Q: What is the starting design, and how does it sit on its target?

A: It is a nanobody against a surface antigen domain-containing protein from Pseudomonadota. The structures and every change in binding are predictions, not measurements.

Target: MRAVEFATIAAIVMVSIAPSAYSQALGFMDYSPIAYYTTEDNRIADEAGLDALDNYADMTVRKWSNPATGASGTITPLETYSNEAGHTCRKARAIDRTTSPPLQGQFTFHLCKDPEKGWQFVKKK

Starting nanobody: QVQLVESGGGLVQPGRSLRLSCAASGYTRFSTYMAWYRQAPGKQRELVASIILDVFAKYADSVKGRFTISRDNGKNTVYLQMNSLKPEDTAVYYCNVNKNDYWGQGTQVTVSS

Backbone model:
């Protein structure tokens, strides 16, 4: 138990067996915090994301958290522009965090507000 | 609640291709992590590929250059294109959107001469 416990710190495992066996158990972990969000974490994050896109000025951080799970993050609009159809578009950054396991990640994306469908992810401008 | 349905598995000869599909329902608009895992008999389940949105793809070293994960933006469906299949790829393939809660039933891929 103790050797296994030490080997799992930072996703590292106890014994130098064939690298592929231990690498599969330890070394190929998905470090994205989003992989660990519950349905409720995602709902809270989505509400914060829509609020940020609709109501926050560029470079203004919208925080969210779920105290029940320890998940949290931010959405920050970075740039506002118009597409060829005249729709409002925004570049935004998400930061995502979990506490169990303790992970953090970020990514940048673009959305445009369709008059009928609302905010839709788009490729880069 | 999220439901996952995998399809596209089968028995193929080495060097051939298969395309797996995973349809998810109950999705969210912003948190769109999806992944493929596989589990061979007697082995632990391992991550094969993951994607965030339709842009940020990651792959296990053993499948890089042969497998491609992709996602249809509007349909909450993820695909795994598997080319140049090897006997070592034989496994049950699962899609997943949340490591803690939601797993599909899986689809069997068997690569054998």
């Amino acid at each position: 138990m103790r050797a296994v416990e030490f080997a799992t710190i930072a996703a590292i495992v106890m014994v130098s067996i064939a690298p592929s066996a231990y690498s599969q158990a330890l070394g190929f972990m998905d470090y994205s915090p989003i992989a660990y969000y519950t349905t409720e974490d995602n709902r809270i994050a989505d509400e914060a994301g829509l609020d940020a896109l609709d109501n926050y000025a560029d470079m203004t951080v919208r925080k969210w958290s779920n105290p029940a799970t320890g998940a949290s993050g931010t959405i920050t609009p970075l740039e506002t522009y118009s597409n060829e159809a005249g729709h409002t578009c925004r570049k935004a950054r998400a930061i995502d965090r979990t506490t169990s396991p303790p992970l953090q990640g970020q990514f940048t994306f673009h959305l445009c507000k369709d008059p009928e469908k609302g905010w839709q992810f788009v490729k880069k401008k | 609640q999220v439901q996952l349905v995998e399809s596209g598995g089968g028995l193929v000869q080495p060097g051939r291709s298969l395309r797996l599909s995973c349809a998810a329902s109950g999705y969210t608009r912003f948190s769109t992590y999806m992944a493929w895992y596989r589990q061979a008999p007697g082995k632990q389940r391992e991550l094969v590929a993951s994607i965030i949105l339709d842009v940020f793809a990651k792959y296990a070293d053993s499948v890089k250059g042969r497998f491609t994960i992709s996602r249809d933006n509007g349909k909450n469906t993820v695909y795994l294109q598997m080319n140049s299949l090897k006997p070592e790829d034989t496994a049950v393939y699962y899609c997943n959107v949340n490591k803690n809660d939601y797993w599909g039933q899986g689809t069997q891929v068997t690569v054998s001469s």

Numbering runs sequentially along each chain. CDR1 lies against helical parts of the target, around its Asp30 and Asp46. CDR2 covers the target's strand residues Phe107, Phe109 and Phe121, while CDR3 meets target Ala35, Tyr36 and Tyr37.

Q: What does Y59V do in CDR2?

A: The binder's Tyr59 has no steady target contact, and the variant ranks about the same. Valine makes none either. Some CDR1 contacts drop away at no apparent cost, and the starting sequence remains the working design.

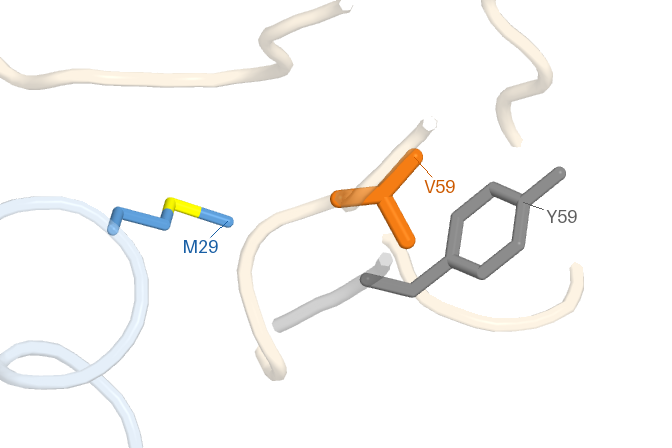
Y59V near target Met29, with the old side chain gray, the new one orange and target residues blue. Dashes in these pictures mark polar contacts in a single prediction; the discussion ignores those that don't recur across predictions.

Q: And F30L, in CDR1?

A: The binder's Phe30 rests against target Asp46, Gly49, Leu50, Leu53, Leu111 and Phe121. Predicted binding is essentially unchanged. Leucine touches target Asn42 instead, so the original packing seems dispensable here. The mutation is not kept.

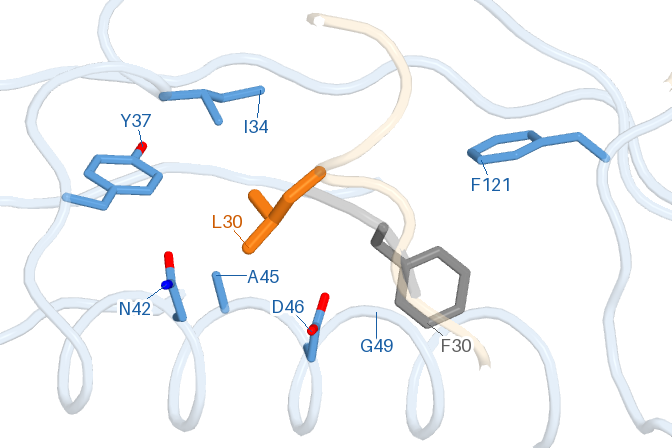
F30L with target Asn42, Asp46, Gly49 and Phe121.

Q: What about T28K in the same loop?

A: The binder's Thr28 hydrogen-bonds to target Asp46. This variant ranks level with the working design and is set aside. Lysine finds no lasting partner, which suggests that the bond contributes little.

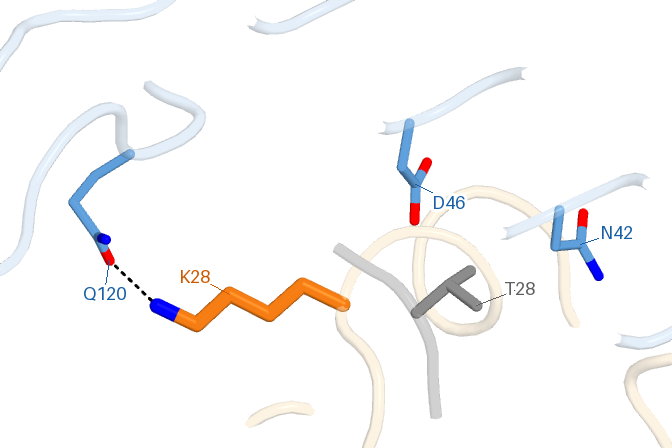
T28K with target Asn42, Asp46 and Gln120.

Q: How does N100Y fare in CDR3?

A: The binder's Asn100 only grazes target Tyr36. The mutation is predicted to strengthen binding and enters the working design. Tyrosine lies against Tyr36, probably because its ring offers a broader surface to an aromatic neighbor.

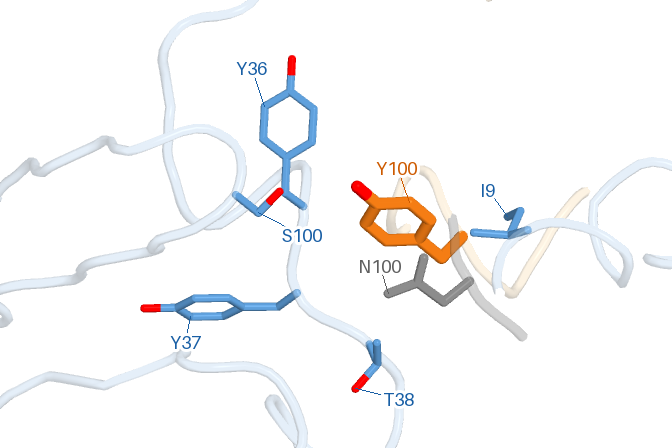
N100Y with target Tyr36, Tyr37 and Thr38.

Q: What happens with F30Y?

A: In the working design, binder Phe30 has its earlier packing plus a backbone hydrogen bond to target Asp46. The variant is expected to be a weaker binder and is dropped. Its placement is uncertain, though the added hydroxyl may suit these largely nonpolar surroundings poorly.

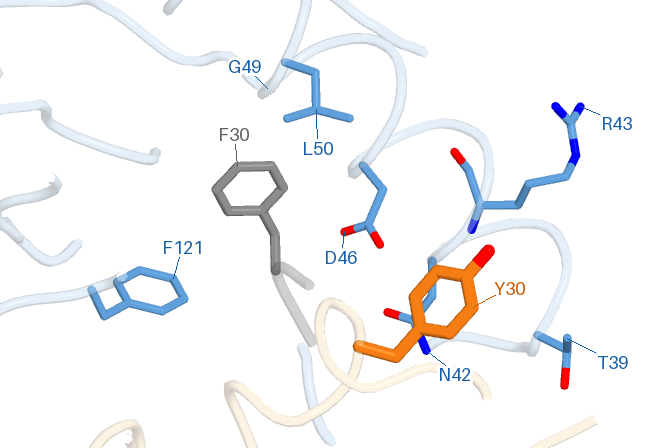
F30Y laid onto the earlier pose, with target Asp46, Leu50 and Phe121.

Q: And D101L, in CDR3?

A: The binder's Asp101 sits against target Thr39, hydrogen-bonding to its side chain and backbone. The variant ranks far worse and is discarded. No reliable pose emerges, but leucine's side chain cannot form those bonds, which plausibly explains the loss.

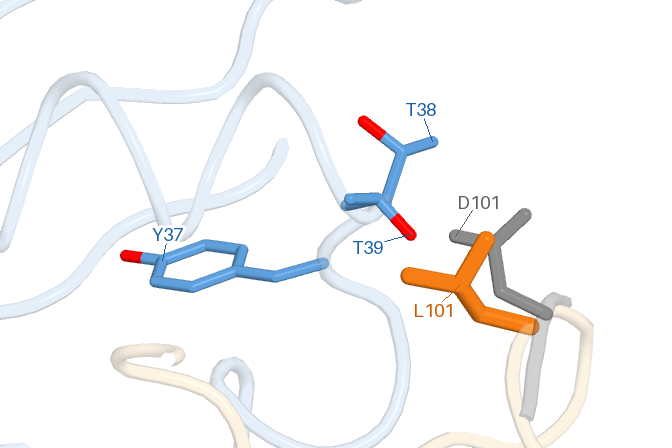
D101L laid onto the earlier pose, with target Tyr37, Thr38 and Thr39.

Q: What does R29F do in CDR1?

A: The binder's Arg29 now leans on target Trp119 and hydrogen-bonds to its backbone. The mutation is predicted to weaken binding, so arginine stays. The new arrangement is unresolved; a phenyl ring could pack but cannot donate that bond.

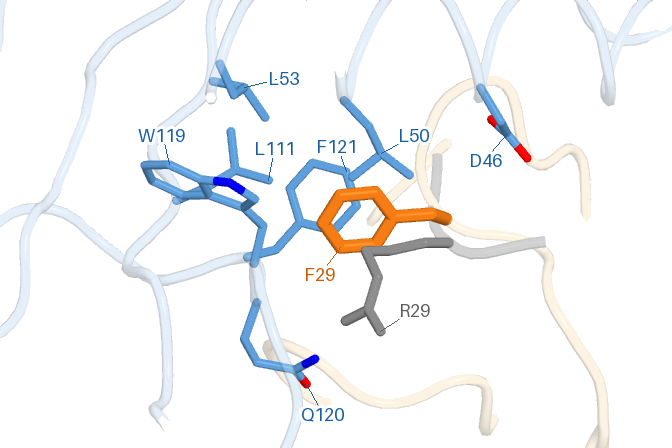
R29F with target Leu50, Trp119 and Phe121.

Q: And R29N?

A: This replaces the same arginine beside target Trp119. It also ranks worse and is left out, with no dependable pose. Asparagine can donate hydrogen bonds but is short and neutral, so both results suggest a role for arginine's reach or charge.

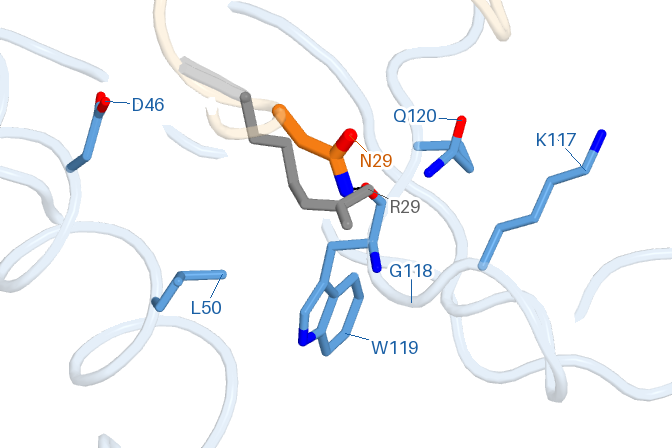
R29N with target Asp46, Trp119 and Gln120.

Q: What about L53F in CDR2?

A: The binder's Leu53 nestles against target Phe107 and Phe121. A weaker binder is expected, and leucine is retained. The variant cannot be placed with confidence, but a larger, rigid ring may crowd these aromatics.

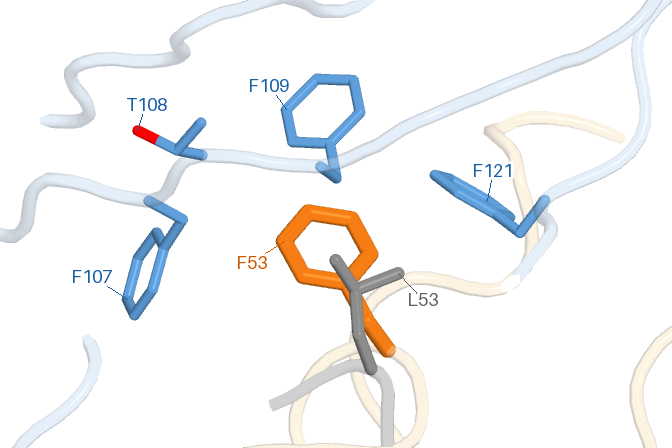
L53F with target Phe107, Phe109 and Phe121.

Q: How does Y33S fare in CDR1?

A: The binder's Tyr33 hydrogen-bonds to target Asp30 and packs against it, Ile34 and Ala35. The mutation is predicted to weaken binding greatly and is rejected. The pose is uncertain; serine is presumably too short to supply the packing or reach the aspartate.

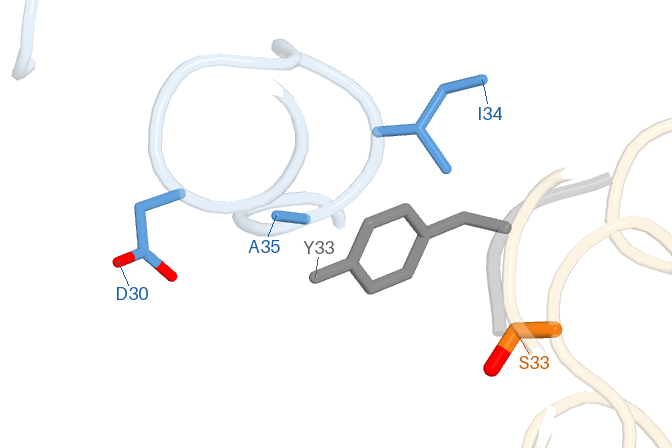
Y33S with target Asp30, Ile34 and Ala35.

Q: And F30S?

A: This removes the binder's ring from the patch around target Leu50 and Phe121. The variant ranks worse and is not adopted. It has no trustworthy pose, but since leucine was tolerated earlier, serine may be too small or too polar.

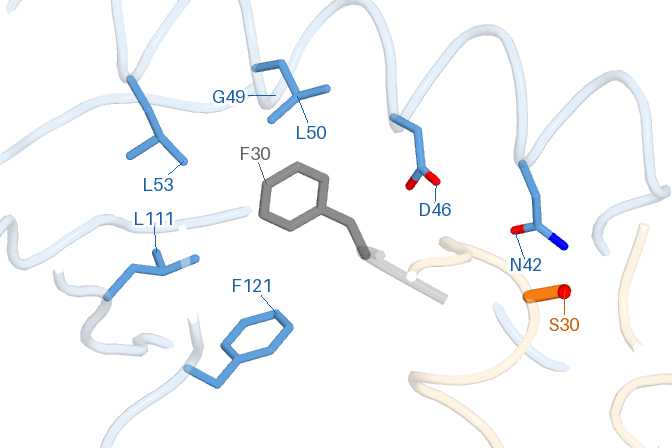
F30S laid onto the earlier pose, with target Leu50, Leu111 and Phe121.

Q: What does S50H do in CDR2?

A: The binder's Ser50 hydrogen-bonds to target Asp30. Histidine is predicted to weaken binding, so serine remains. No clear pose results, and the bulkier ring may not fit where a small hydroxyl does.

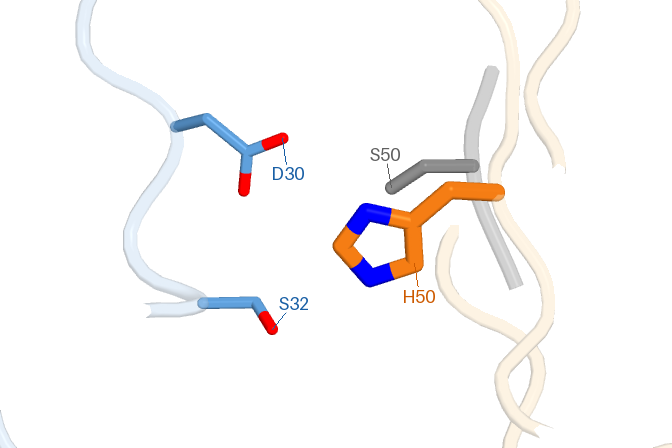
S50H with target Asp30 and Ser32.

Q: What about F30W?

A: It enlarges the binder's ring beside target Asp46, Leu50 and Phe121. The variant is expected to be a weaker binder and is passed over. The pose shifts, tryptophan holds no steady contact, and binder Asp101 loses its bond to the target's Thr39 backbone. Taken together, the variants here suggest a preference for medium-sized nonpolar side chains.

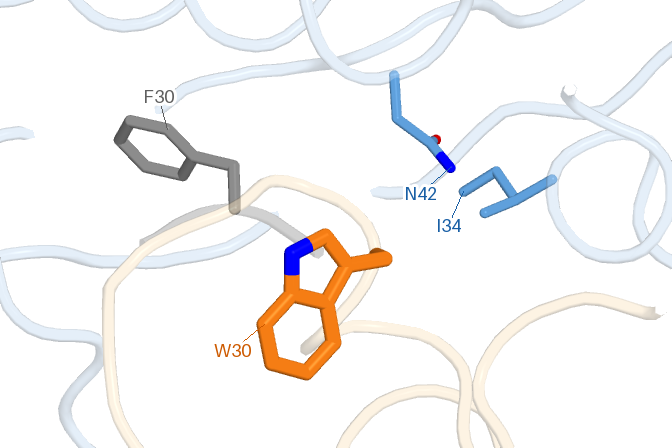
F30W with target Ile34 and Asn42, the old binder laid onto the new pose.

Q: And S50A?

A: This removes the binder's hydroxyl that bonds to target Asp30. The variant ranks far worse and is discarded, with its placement in doubt. Alanine adds no bulk, so together with histidine it points to the value of a small, well-positioned hydrogen-bond donor.

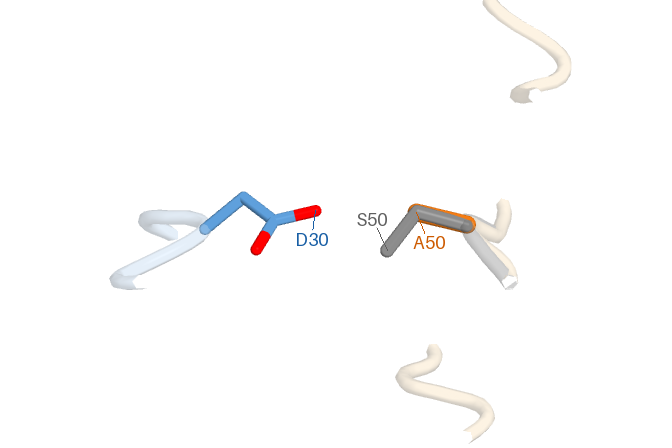
S50A laid onto the earlier pose, with target Asp30.

Q: What happens with S31W in CDR1?

A: The binder's Ser31 only brushes target Asn42 and Asp46. The mutation is predicted to strengthen binding greatly and joins N100Y in the working design. The pose shifts, and tryptophan packs among target Ile34, Ala45, Gly49, Ile75, Ala94 and Phe109. It hydrogen-bonds to target Asp96, and through its backbone to Asn42 and Asp46.

The indole likely fills a mostly nonpolar pocket while giving its NH a partner. Binder Leu53 gains contact with target Ile34, although binder Phe30 gives up much of its packing.

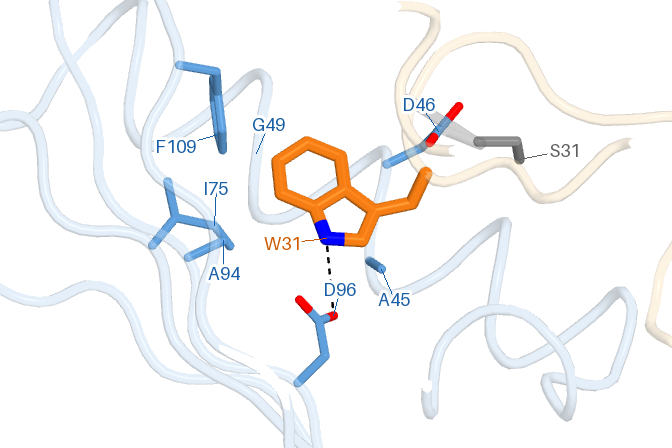
S31W with target Ala45, Gly49, Ile75, Ala94, Asp96 and Phe109.

Q: How does K58E fare in CDR2?

A: The binder's Lys58 makes only glancing contact with target Phe28, Met29 and Tyr31. This variant is expected to be a stronger binder and becomes the working design. With another shift in pose, glutamate lies against target Gly27, Phe28 and Met29 and hydrogen-bonds to the backbone of the latter two. Its carboxylate probably accepts bonds from backbone NH groups, which lysine cannot do.

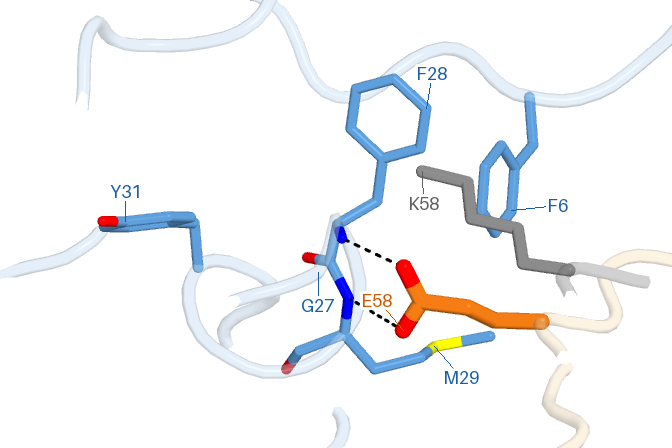
K58E with target Gly27, Phe28, Met29 and Tyr31.

Q: And N98R, in CDR3?

A: The binder's Asn98 hydrogen-bonds to target Asn42 and the backbone of target Tyr37. The variant ranks far worse and is not carried forward. The nanobody takes a different pose, in which arginine has no stable contact. The long, charged side chain probably cannot reproduce the compact amide's bonds.

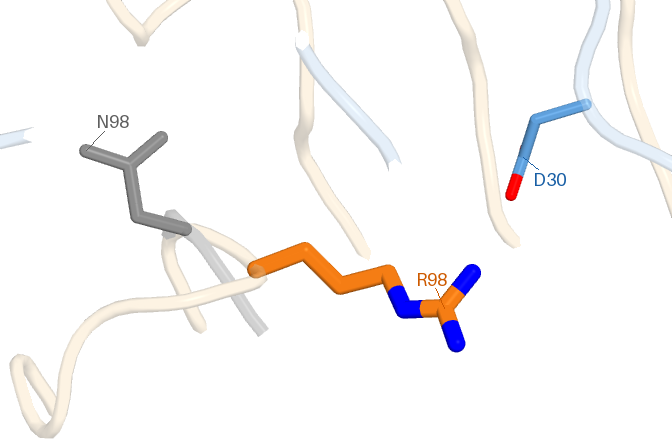
N98R with target Asp30, the old binder laid onto the new pose.

Q: Which design is best overall?

A: The one carrying N100Y, S31W and K58E, which ranks far better than the start and has a confidently predicted interface.

Final nanobody: QVQLVESGGGLVQPGRSLRLSCAASGYTRFWTYMAWYRQAPGKQRELVASIILDVFAEYADSVKGRFTISRDNGKNTVYLQMNSLKPEDTAVYYCNVNKYDYWGQGTQVTVSS

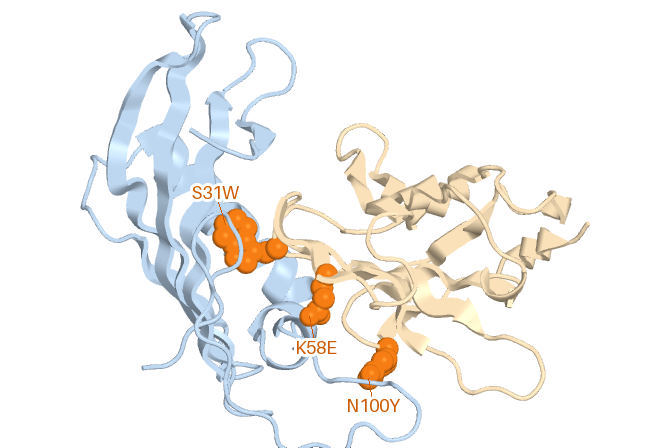
The final complex, with the target pale blue, the binder pale orange and side chains that differ from the start as orange spheres.

Q: What does this target want from a binder?

A: The predictions favor tryptophan at binder position 31, filling the pocket by target Ile75, Ala94 and Phe109 and bonding to Asp96. They favor glutamate at 58 for the target's Phe28 and Met29 backbone, and asparagine at 98 for target Tyr37 and Asn42. The binder's Ile52, Leu53 and Phe56 supply nonpolar cover for the patch around target Phe107, while binder Lys99 forms a salt bridge with target Asp30.

Also favored in the binder are Arg29, Tyr33, Ser50, Tyr100, Asp101 and a medium-sized nonpolar residue at 30. These preferences come from before the pose shifted, and Ser50, Tyr100 and Asp101 show no steady target contact in the final model.

The predictions argue against extra bulk at binder positions 30, 50, 53 and 98, and against removing the hydrogen-bonding groups at 33, 50 and 101. The gains instead come where a side chain that scarcely reaches the target gives way to one that suits the neighboring surface.